The target is the transcription factor Pcc1 from Nitrososphaera.

Target sequence: MKSYRAKIRVSAKSSRVAASIHDALAPDLKRLPKTEGRAAISLKNSDIIFDIETPDIASLRASINSYIRLADASYKCIVTAASNN

Starting antibody Fv, with heavy and light chains each numbered sequentially: VH: EVQLVESGAEVKKPGASVKVSCKASGYTFTDSAIHWVRQAPGQRLEWMGWIFVGNGETKYSQKFQDRVTITRDTSASTAYMELSSLRSEDTAIYYCARSPAFLIGELLISFDDALDYWGQGTLVTVSS VL: QSALTQPASVSGSPGQSITISCTGTSSDIGRYDDVSWFQQHPGKAPKLMLYDVSRRPSGVSSRFSGSKSGNTASLTISGLQAEDEADYYCSSYTSGNRYVFGGGTKLTVL

Predicted complex (target, then binder):
């Protein structure tokens, strides 16, 4: 059975920011339907690691783009919240 | 075809500095990080640091951080490594190598197949 | 951050399988799959043979395989050939966006 896999590393400027992004995204990844693939998220210091496996290339590309956009949106929310204080 | 071509061999005296260049071709230079790795004769590979070409940010090995400066010129598709206060133990072959990488906002995105293409190496000899 | 430990040398006969180990810490190897393997022939730049523990770049023979158990990653070369005689290095992507290499293993084909 064919599967398509990518591992991407999203590096933040600090471990605190990386942990905040990771914690914001981790619950959502656990809710993905198994028929659309699998995704694991982990934290290594200032890095958020996505390990993505899907049944086809189009799904893989869509997942990569989606997770990158979510990480960026989470970062922007974190930065905005910090600056309002 | 991806290529990394380094500058020619250098002979230096202790206390001098050396600047090695690494010219990239066959891919989008700004969508990469360039690493510098050295190898003294008969010794293991030592990672010195990297530069993310897109924004010029650097990260250095703790061993070299006080003496190494990595830069790039995006218009020339070239990265540079300068090592100062040279000692005889700095005699080595200096390699550049690339990793795919790019920015989204302030977040660096990189992929698993790091150090996938290497330059030919530049011999730097430090002797009195 | 820790250096990665490899045996200094290994040897094998043509057609045999050999395995080279690379031992680090849980943060280097055990908890994450950031292990790569490089082949270096004398006078040549290193060549990426495996990444992400077990994935092969395009053009690398399926005789080269990788695995991990605990804090030890392994490179296995099956069907050993004379041109496999080289130095082999593991690497890990570690804390602070930094890389570390193992000490290298000289493979001799007898």
């Amino acid at each position: 059975m064919k599967s398509y896999r990518a591992k991407i590393r999203v590096s933040a400027k600090s471990s605190r920011v990386a942990a905040s992004i990771h914690d914001a995204l981790a619950p959502d990844l656990k809710r993905l339907p198994k028929t659309e693939g699998r995704a694991a998220i982990s934290l290594k210091n200032s890095d958020i690691i996505f390990d993505i496996e899907t049944p086809d290339i189009a799904s893989l590309r869509a997942s990569i783009n989606s997770y990158i956009r979510l990480a960026d949106a989470s970062y922007k929310c974190i930065v905005t919240a910090a600056s309002n204080n | 075809e991806v290529q990394l071509v380094e500058s020619g061999a250098e002979v230096k005296k202790p206390g001098a500095s050396v600047k090695v260049s690494c010219k990239a071709s066959g891919y989008t230079f700004t969508d990469s990080a360039i690493h510098w790795v050295r190898q003294a004769p008969g010794q293991r590979l030592e990672w010195m640091g990297w530069i993310f070409v897109g924004n010029g940010e650097t990260k250095y090995s703790q061993k070299f951080q006080d003496r190494v400066t990595i830069t790039r010129d995006t218009s020339a598709s070239t990265a540079y490594m300068e090592l100062s206060s040279l000692r005889s133990e700095d005699t080595a072959i200096y390699y550049c190598a690339r990793s795919p990488a790019f920015l989204i906002g302030e977040l660096l995105i990189s992929f698993d197949d790091a150090l996938d293409y290497w330059g030919q190496g530049t011999l730097v000899t430090v002797s009195s | 951050q820790s250096a990665l430990t490899q045996p200094a040398s290994v040897s094998g006969s043509p057609g045999q399988s050999i395995t080279i180990s690379c031992t680090g810490t849980s943060s280097d190897i055990g908890r994450y799959d950031d292990v790569s393997w490089f082949q270096q022939h004398p006078g040549k730049a290193p060549k990426l043979m495996l990444y992400d523990v077990s994935r092969r770049p395009s053009g690398v023979s399926s005789r080269f395989s990788g695995s991990k158990s605990g804090n030890t990653a392994s490179l296995t070369i099956s069907g050993l050939q004379a041109e496999d005689e080289a130095d082999y290095y593991c690497s890990s992507y570690t804390s602070g966006n930094r890389y570390v290499f193992g000490g290298g293993t000289k493979l001799t084909v007898l």

All structures and binding effects described here are inferred by computation, not observed in experiments.

Trial 1. Would swapping the starting design for the heavy E106P and D113N variant improve our hit against Pcc1?

Prediction: Yes, an improvement, and it becomes the working design. In CDR-H3, heavy Glu106 packs against and hydrogen-bonds to Tyr75 on a target helix. Proline keeps only the packing, so the bond seems dispensable, and its ring may stiffen the loop. Heavy position 113 has no lasting target contact before or after. Either edit could be responsible.

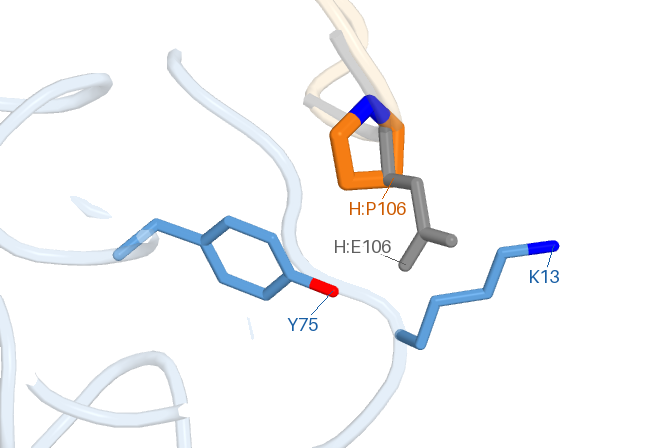
Heavy E106P near target Lys13 and Tyr75, with the old side chain gray, the new one orange and target residues blue. The close-ups each come from a single predicted structure, whose polar contacts are dashed; the text goes by what most predictions agree on, which may be fewer bonds.

Trial 2. My colleague expects heavy L107G with light R55Q to bind more poorly than the working design. Is that so?

Prediction: Yes, far more poorly, and no reliable binding pose emerges. Heavy Leu107 in CDR-H3 lies against target Val10, Ala12, Ala71 and Tyr75, a largely hydrophobic patch between strand and helix. Glycine would leave it unfilled. Light Gln55 in CDR-L2 removes a positive charge near target Arg5, but any relief is evidently insufficient.

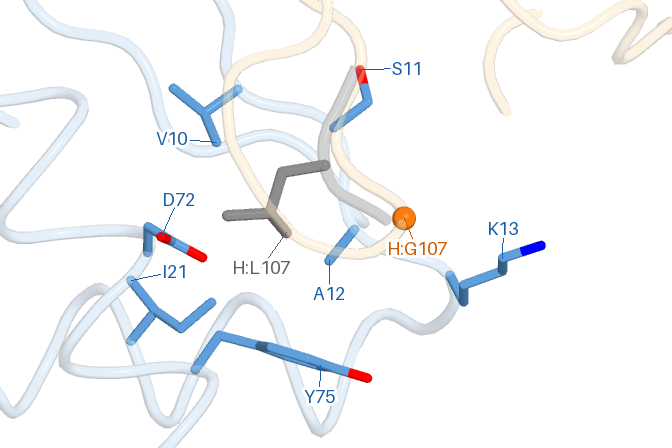
Heavy L107G overlaid on the earlier pose, near target Val10, Ala12, Ile21 and Tyr75.

Trial 3. Does the variant with heavy S110F and F111W and light D33Q and S95Q lose or gain predicted affinity?

Prediction: It loses a great deal, and its placement is uncertain. In the working design, heavy Ser110 pairs backbone to backbone with target Arg9, while heavy Phe111 rests on target Ile8. Larger rings might crowd this pairing. The light edits also replace Asp33, which hydrogen-bonds to target Lys7, and Ser95, which touches target Asn45.

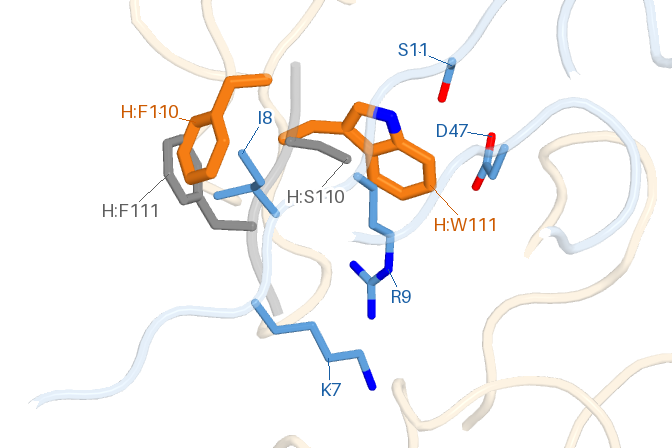
Heavy S110F and F111W superposed on the earlier pose, beside target Lys7, Ile8 and Arg9.

Trial 4. Would heavy F102W and L108Q with light Y93E and S95Q make a better hit?

Prediction: No, a major setback, without a dependable pose. Light Tyr93 in CDR-L3 packs against target Arg9 and Asp47 and hydrogen-bonds to the latter. Glutamate would remove the ring and bring like charges together. That is one plausible cause, but heavy Phe102 grazing target Ile68, heavy Leu108 pairing with target Ser11, and light Ser95 change too.

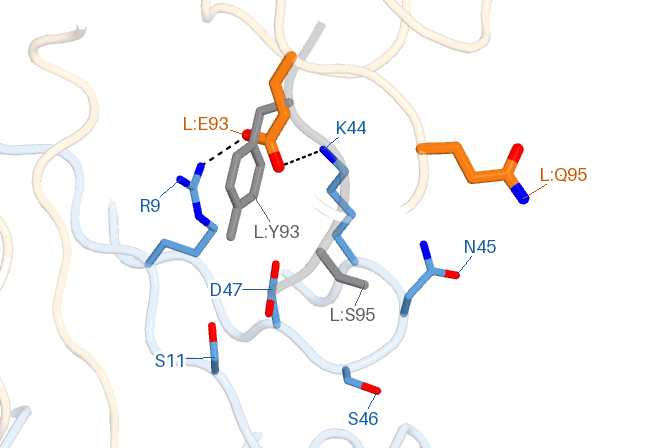
Light Y93E and S95Q near target Arg9, Lys44, Asn45 and Asp47.

Trial 5. Is my colleague right to expect weaker binding from heavy L107H and S110E with light R55Q and Y93E?

Prediction: Yes, much weaker, and the complex cannot be placed with confidence. Histidine brings a polar ring to the hydrophobic patch of heavy Leu107. Glutamates at heavy 110 and light 93 might attract target Arg9, but target Asp47 is also nearby. Neither that attraction nor removing the charge at light 55 rescues the combination.

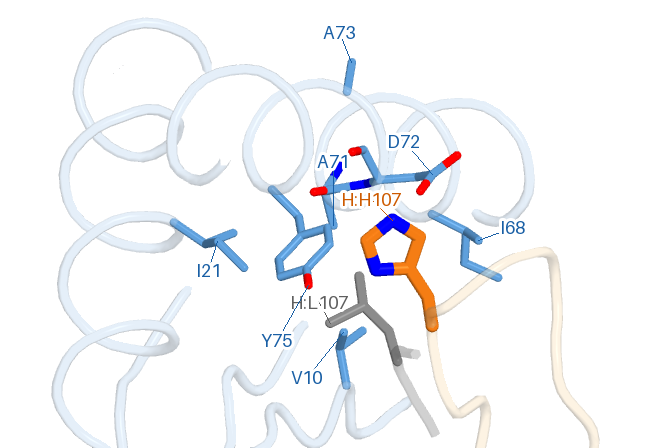
Heavy L107H set onto the earlier pose, near target Val10, Ile21, Ala71 and Tyr75.

Trial 6. Could you tell me whether heavy A33S and D112Y with light S95G raise or lower predicted affinity?

Prediction: It gains affinity, and all three edits carry forward. In CDR-H3, heavy Asp112 packs only against target Lys7, whereas tyrosine also reaches Ile8, plausibly covering more of the strand. Heavy Ser33 stays out of steady contact, and light Gly95 gives up target Asn45 and merely brushes Asp47.

Elsewhere, heavy Leu107 gains target Ile21, heavy Ser110 packs against target Arg9, and light Tyr32 hydrogen-bonds to target Asn45. Target Lys44 loses its salt bridge with light Asp34 and its hydrogen bond with light Tyr93. No single edit can claim the gain.

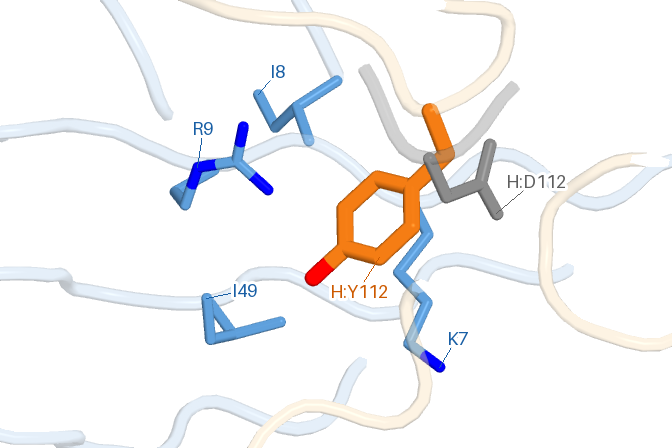
Heavy D112Y beside target Lys7, Ile8, Arg9 and Ile49.

Trial 7. Would adopting heavy L107F and Y112H improve on the working design?

Prediction: No, a large setback. Heavy Phe107 keeps target Val10, Ala12 and Ile21 but trades Ala71 for Tyr75, suggesting that the ring sits differently from leucine. Heavy His112 gains a backbone hydrogen bond with target Lys7 but loses Ile8.

Heavy Ile109 picks up target Ile8 and light Asp33 forms a salt bridge with target Lys7, while the links from heavy Glu57 to target Lys13 and light Tyr32 to target Asn45 disappear. These mixed changes do not clearly explain so large a loss.

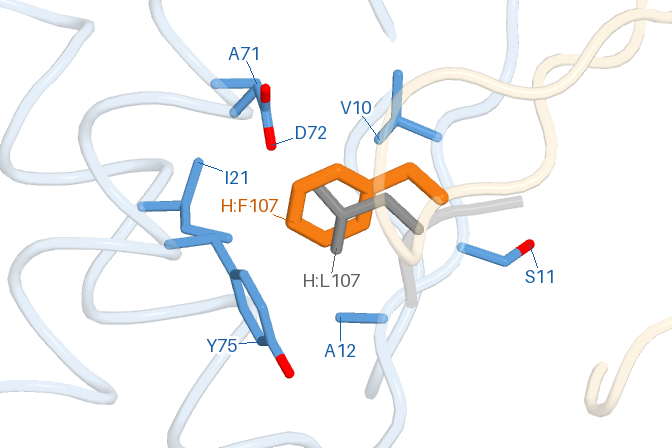
Heavy L107F among target Val10, Ala12, Ile21, Ala71 and Tyr75.

Trial 8. My colleague suspects that heavy F102W, L108Y and Y112M with light Y32N would bind less well. Do you agree?

Prediction: Yes, far less well, with no trustworthy pose. Methionine replaces the flat ring of heavy Tyr112 over target Lys7 and Ile8, and asparagine shortens light Tyr32 beside target Lys44 and Asn45. Both may sacrifice packing. Meanwhile, heavy 102 and 108 add bulk near target Ile68 and Ser11, respectively.

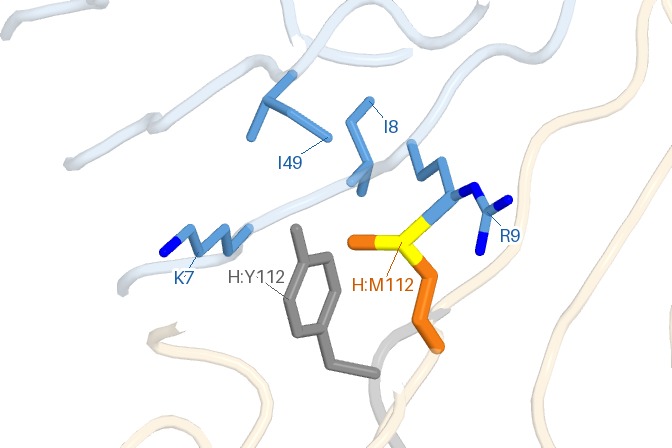
Heavy Y112M near target Lys7, Ile8 and Arg9.

Trial 9. Is affinity expected to rise or fall with heavy L107V, S110Q and Y112W and light D52Y?

Prediction: It falls sharply, leaving the pose unresolved. Valine is hydrophobic but may not reach as far as heavy Leu107, while heavy 110 and 112 both grow along the target strand. In CDR-L2, tyrosine cannot reproduce the salt bridge from light Asp52 to target Lys7.

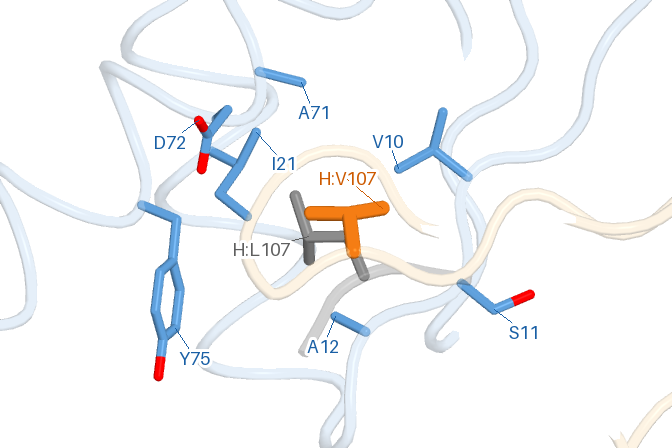
Heavy L107V mapped onto the earlier pose, near target Val10, Ala12, Ile21 and Ala71.

Trial 10. Would heavy L107G with light R31Y give us a better hit?

Prediction: No, a severe setback, and no convincing pose is found. Light Arg31 in CDR-L1 only skims target Lys44 and Asn45, so little contact is at stake there. Stripping heavy Leu107 from target Val10, Ala12, Ile21 and Ala71 seems the likelier cause.

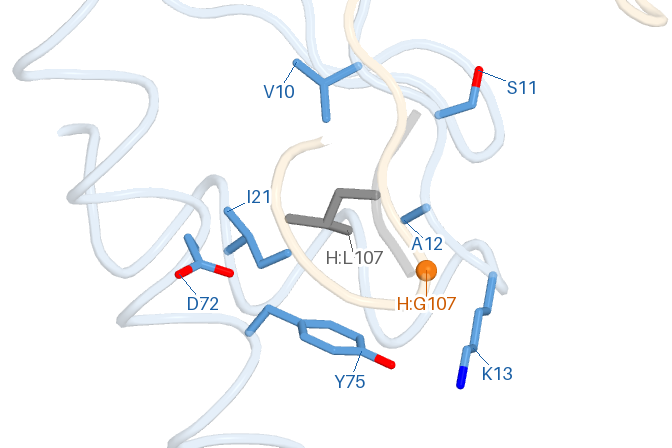
Heavy L107G facing target Val10, Ala12 and Ile21.

Trial 11. Would heavy L107G with light R31Y and R55Q bind more poorly than the working design, as my colleague thinks?

Prediction: Yes, by a wide margin, again without a settled pose. Adding R55Q does not rescue the previous pair. Despite their like charges, light Arg55 here packs against target Arg5 and hydrogen-bonds to its backbone, so replacing it may cost something too.

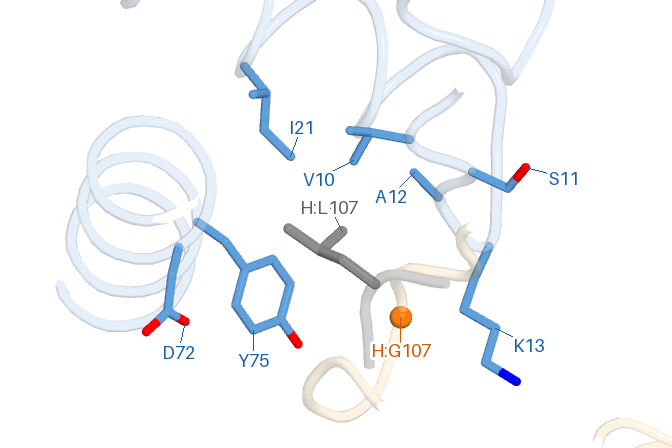
Heavy L107G placed on the earlier pose, near target Val10, Ala12 and Ile21.

Trial 12. Does combining heavy Y112F with light R31D, R55M and Y99W gain or lose predicted affinity?

Prediction: It loses heavily, and the binding mode is unclear. Heavy Phe112 keeps a ring but drops the hydroxyl, and light Asp31 could complement target Lys44. However, light Arg55, against target Arg5, and light Tyr99, hydrogen-bonded to target Arg9, are also replaced. The contacts do not single out a cause.

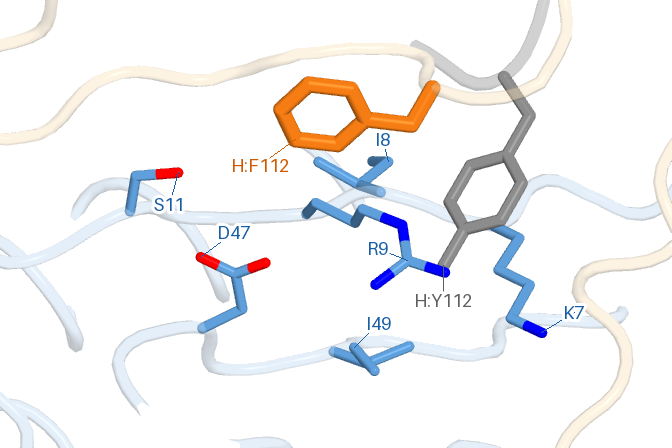
Heavy Y112F alongside target Lys7, Ile8 and Arg9.

Trial 13. Would switching to light R31Y, P57A, G96E and Y99R improve our hit?

Prediction: Yes, an improvement, and these edits join the working design. Where light Arg31 made glancing contact, tyrosine packs against target Lys44, with a backbone hydrogen bond as well. A neutral ring plausibly suits lysine better than another positive charge, and light Asp33 now forms a salt bridge with it.

Light position 57 has no steady contact either way. Light Glu96 loses a faint contact with target Asp47, light Arg99 loses the bond to target Arg9, and heavy Ser110 stops packing on that arginine. Light Tyr31 is the likeliest contributor, though it is not tested alone.

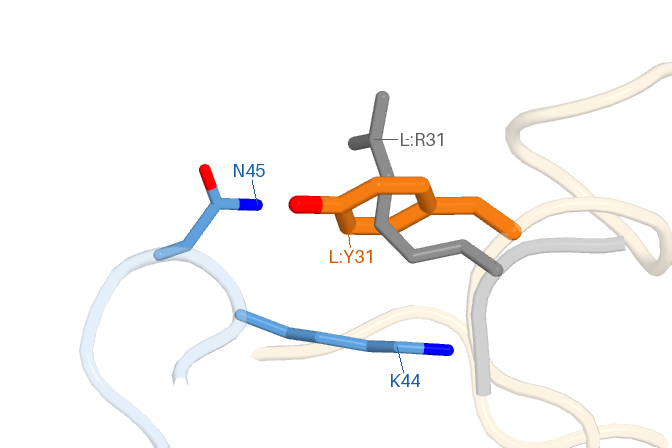
Light R31Y next to target Lys44 and Asn45.

Trial 14. My colleague expects heavy L107G and light R55Q to weaken binding of this updated working design. What is your opinion?

Prediction: Your colleague's view holds, with a steep drop and no credible pose. As in trial 2, glycine would vacate the hydrophobic patch around target Val10, while glutamine alters the contact with target Arg5. The intervening gains do not compensate.

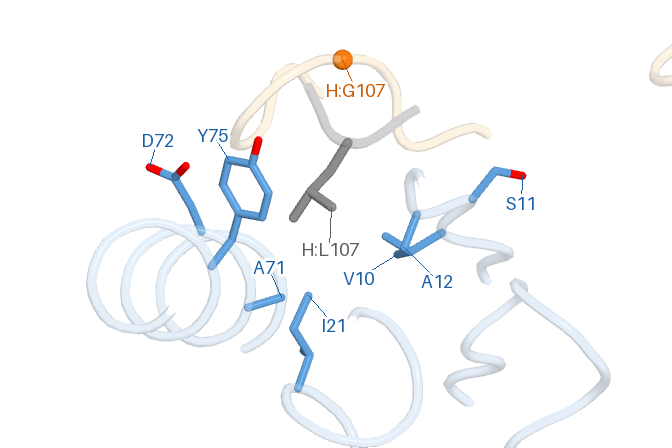
Heavy L107G near target Val10, Ala12, Ile21 and Ala71.

Trial 15. Which way does predicted affinity move with heavy Y112A and light Y31D and Y93R?

Prediction: Far downward, with the pose in doubt. These edits remove the rings of heavy Tyr112 over target Lys7, Ile8 and Arg9, light Tyr31 against target Lys44, and light Tyr93 against target Arg9 and Asp47. Light Arg93 could attract that aspartate but repel the arginine. Together with light Y93E, this suggests that charge is a poor substitute for aromatic packing here.

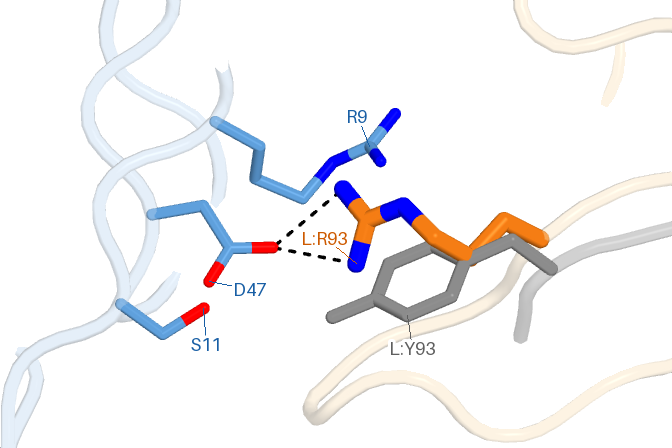
Light Y93R near target Arg9, Ser11 and Asp47.

Trial 16. Would heavy L108P and F111M with light Y31W and N97D be an improvement?

Prediction: No, a substantial setback, with no well-defined pose. Proline lacks a backbone NH and could disrupt the pairing of heavy 108 with target Ser11. Heavy Met111 removes the ring against target Ile8, light Trp31 adds bulk beside target Lys44, and light Asp97 adds charge near target Ser11. Their effects cannot be separated.

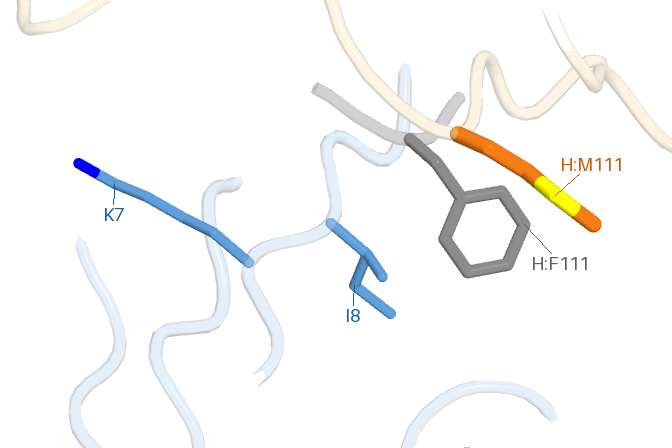
Heavy F111M overlaid on the earlier pose, beside target Lys7 and Ile8.

The best design overall comes from trial 13. It carries heavy A33S, E106P, D112Y and D113N and light R31Y, P57A, S95G, G96E and Y99R. It is predicted to bind far better than the start, with moderate confidence in the modelled interface.

Final sequence: VH: EVQLVESGAEVKKPGASVKVSCKASGYTFTDSSIHWVRQAPGQRLEWMGWIFVGNGETKYSQKFQDRVTITRDTSASTAYMELSSLRSEDTAIYYCARSPAFLIGPLLISFYNALDYWGQGTLVTVSS VL: QSALTQPASVSGSPGQSITISCTGTSSDIGYYDDVSWFQQHPGKAPKLMLYDVSRRASGVSSRFSGSKSGNTASLTISGLQAEDEADYYCSSYTGENRRVFGGGTKLTVL

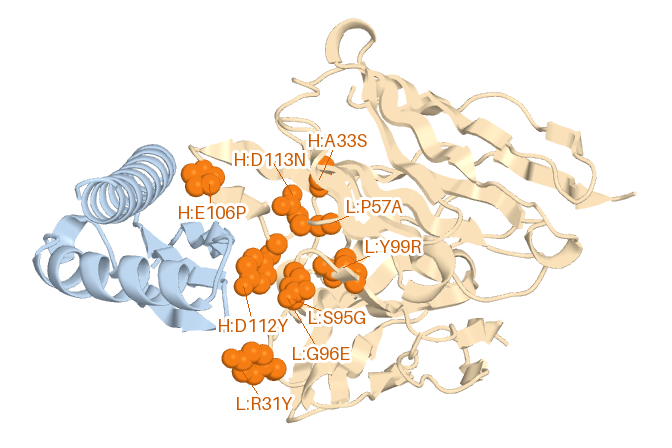
The final complex, with the target pale blue, the binder pale orange and side chains differing from the start as orange spheres.

Against Pcc1, the predictions favor a CDR-H3 that pairs with the target strand at Arg9 and Ser11 through the backbones of heavy Ser110 and Leu108. Heavy 107 appears to need a medium-sized aliphatic side chain: leucine is favored, and every variant with glycine, valine, histidine or phenylalanine fares far worse, though always alongside other edits. Heavy Phe102, Ile104, Pro106 and Ile109 add nonpolar packing against the target helix bearing Ile68 and Tyr75.

Along the strands, the predictions favor aromatic rings at heavy Phe111 and Tyr112 and light Tyr31, Tyr32 and Tyr93. Acidic residues meet the target's positive charges: light Asp52 with Lys7, light Asp34 with Arg9, light Asp33 with Lys44, and heavy Glu57 with Lys13. Since the edits all come in groups, the cautions are inferences: avoid emptying or enlarging heavy 107, adding bulk or proline where the backbones pair, and trading these contact rings for small or charged side chains.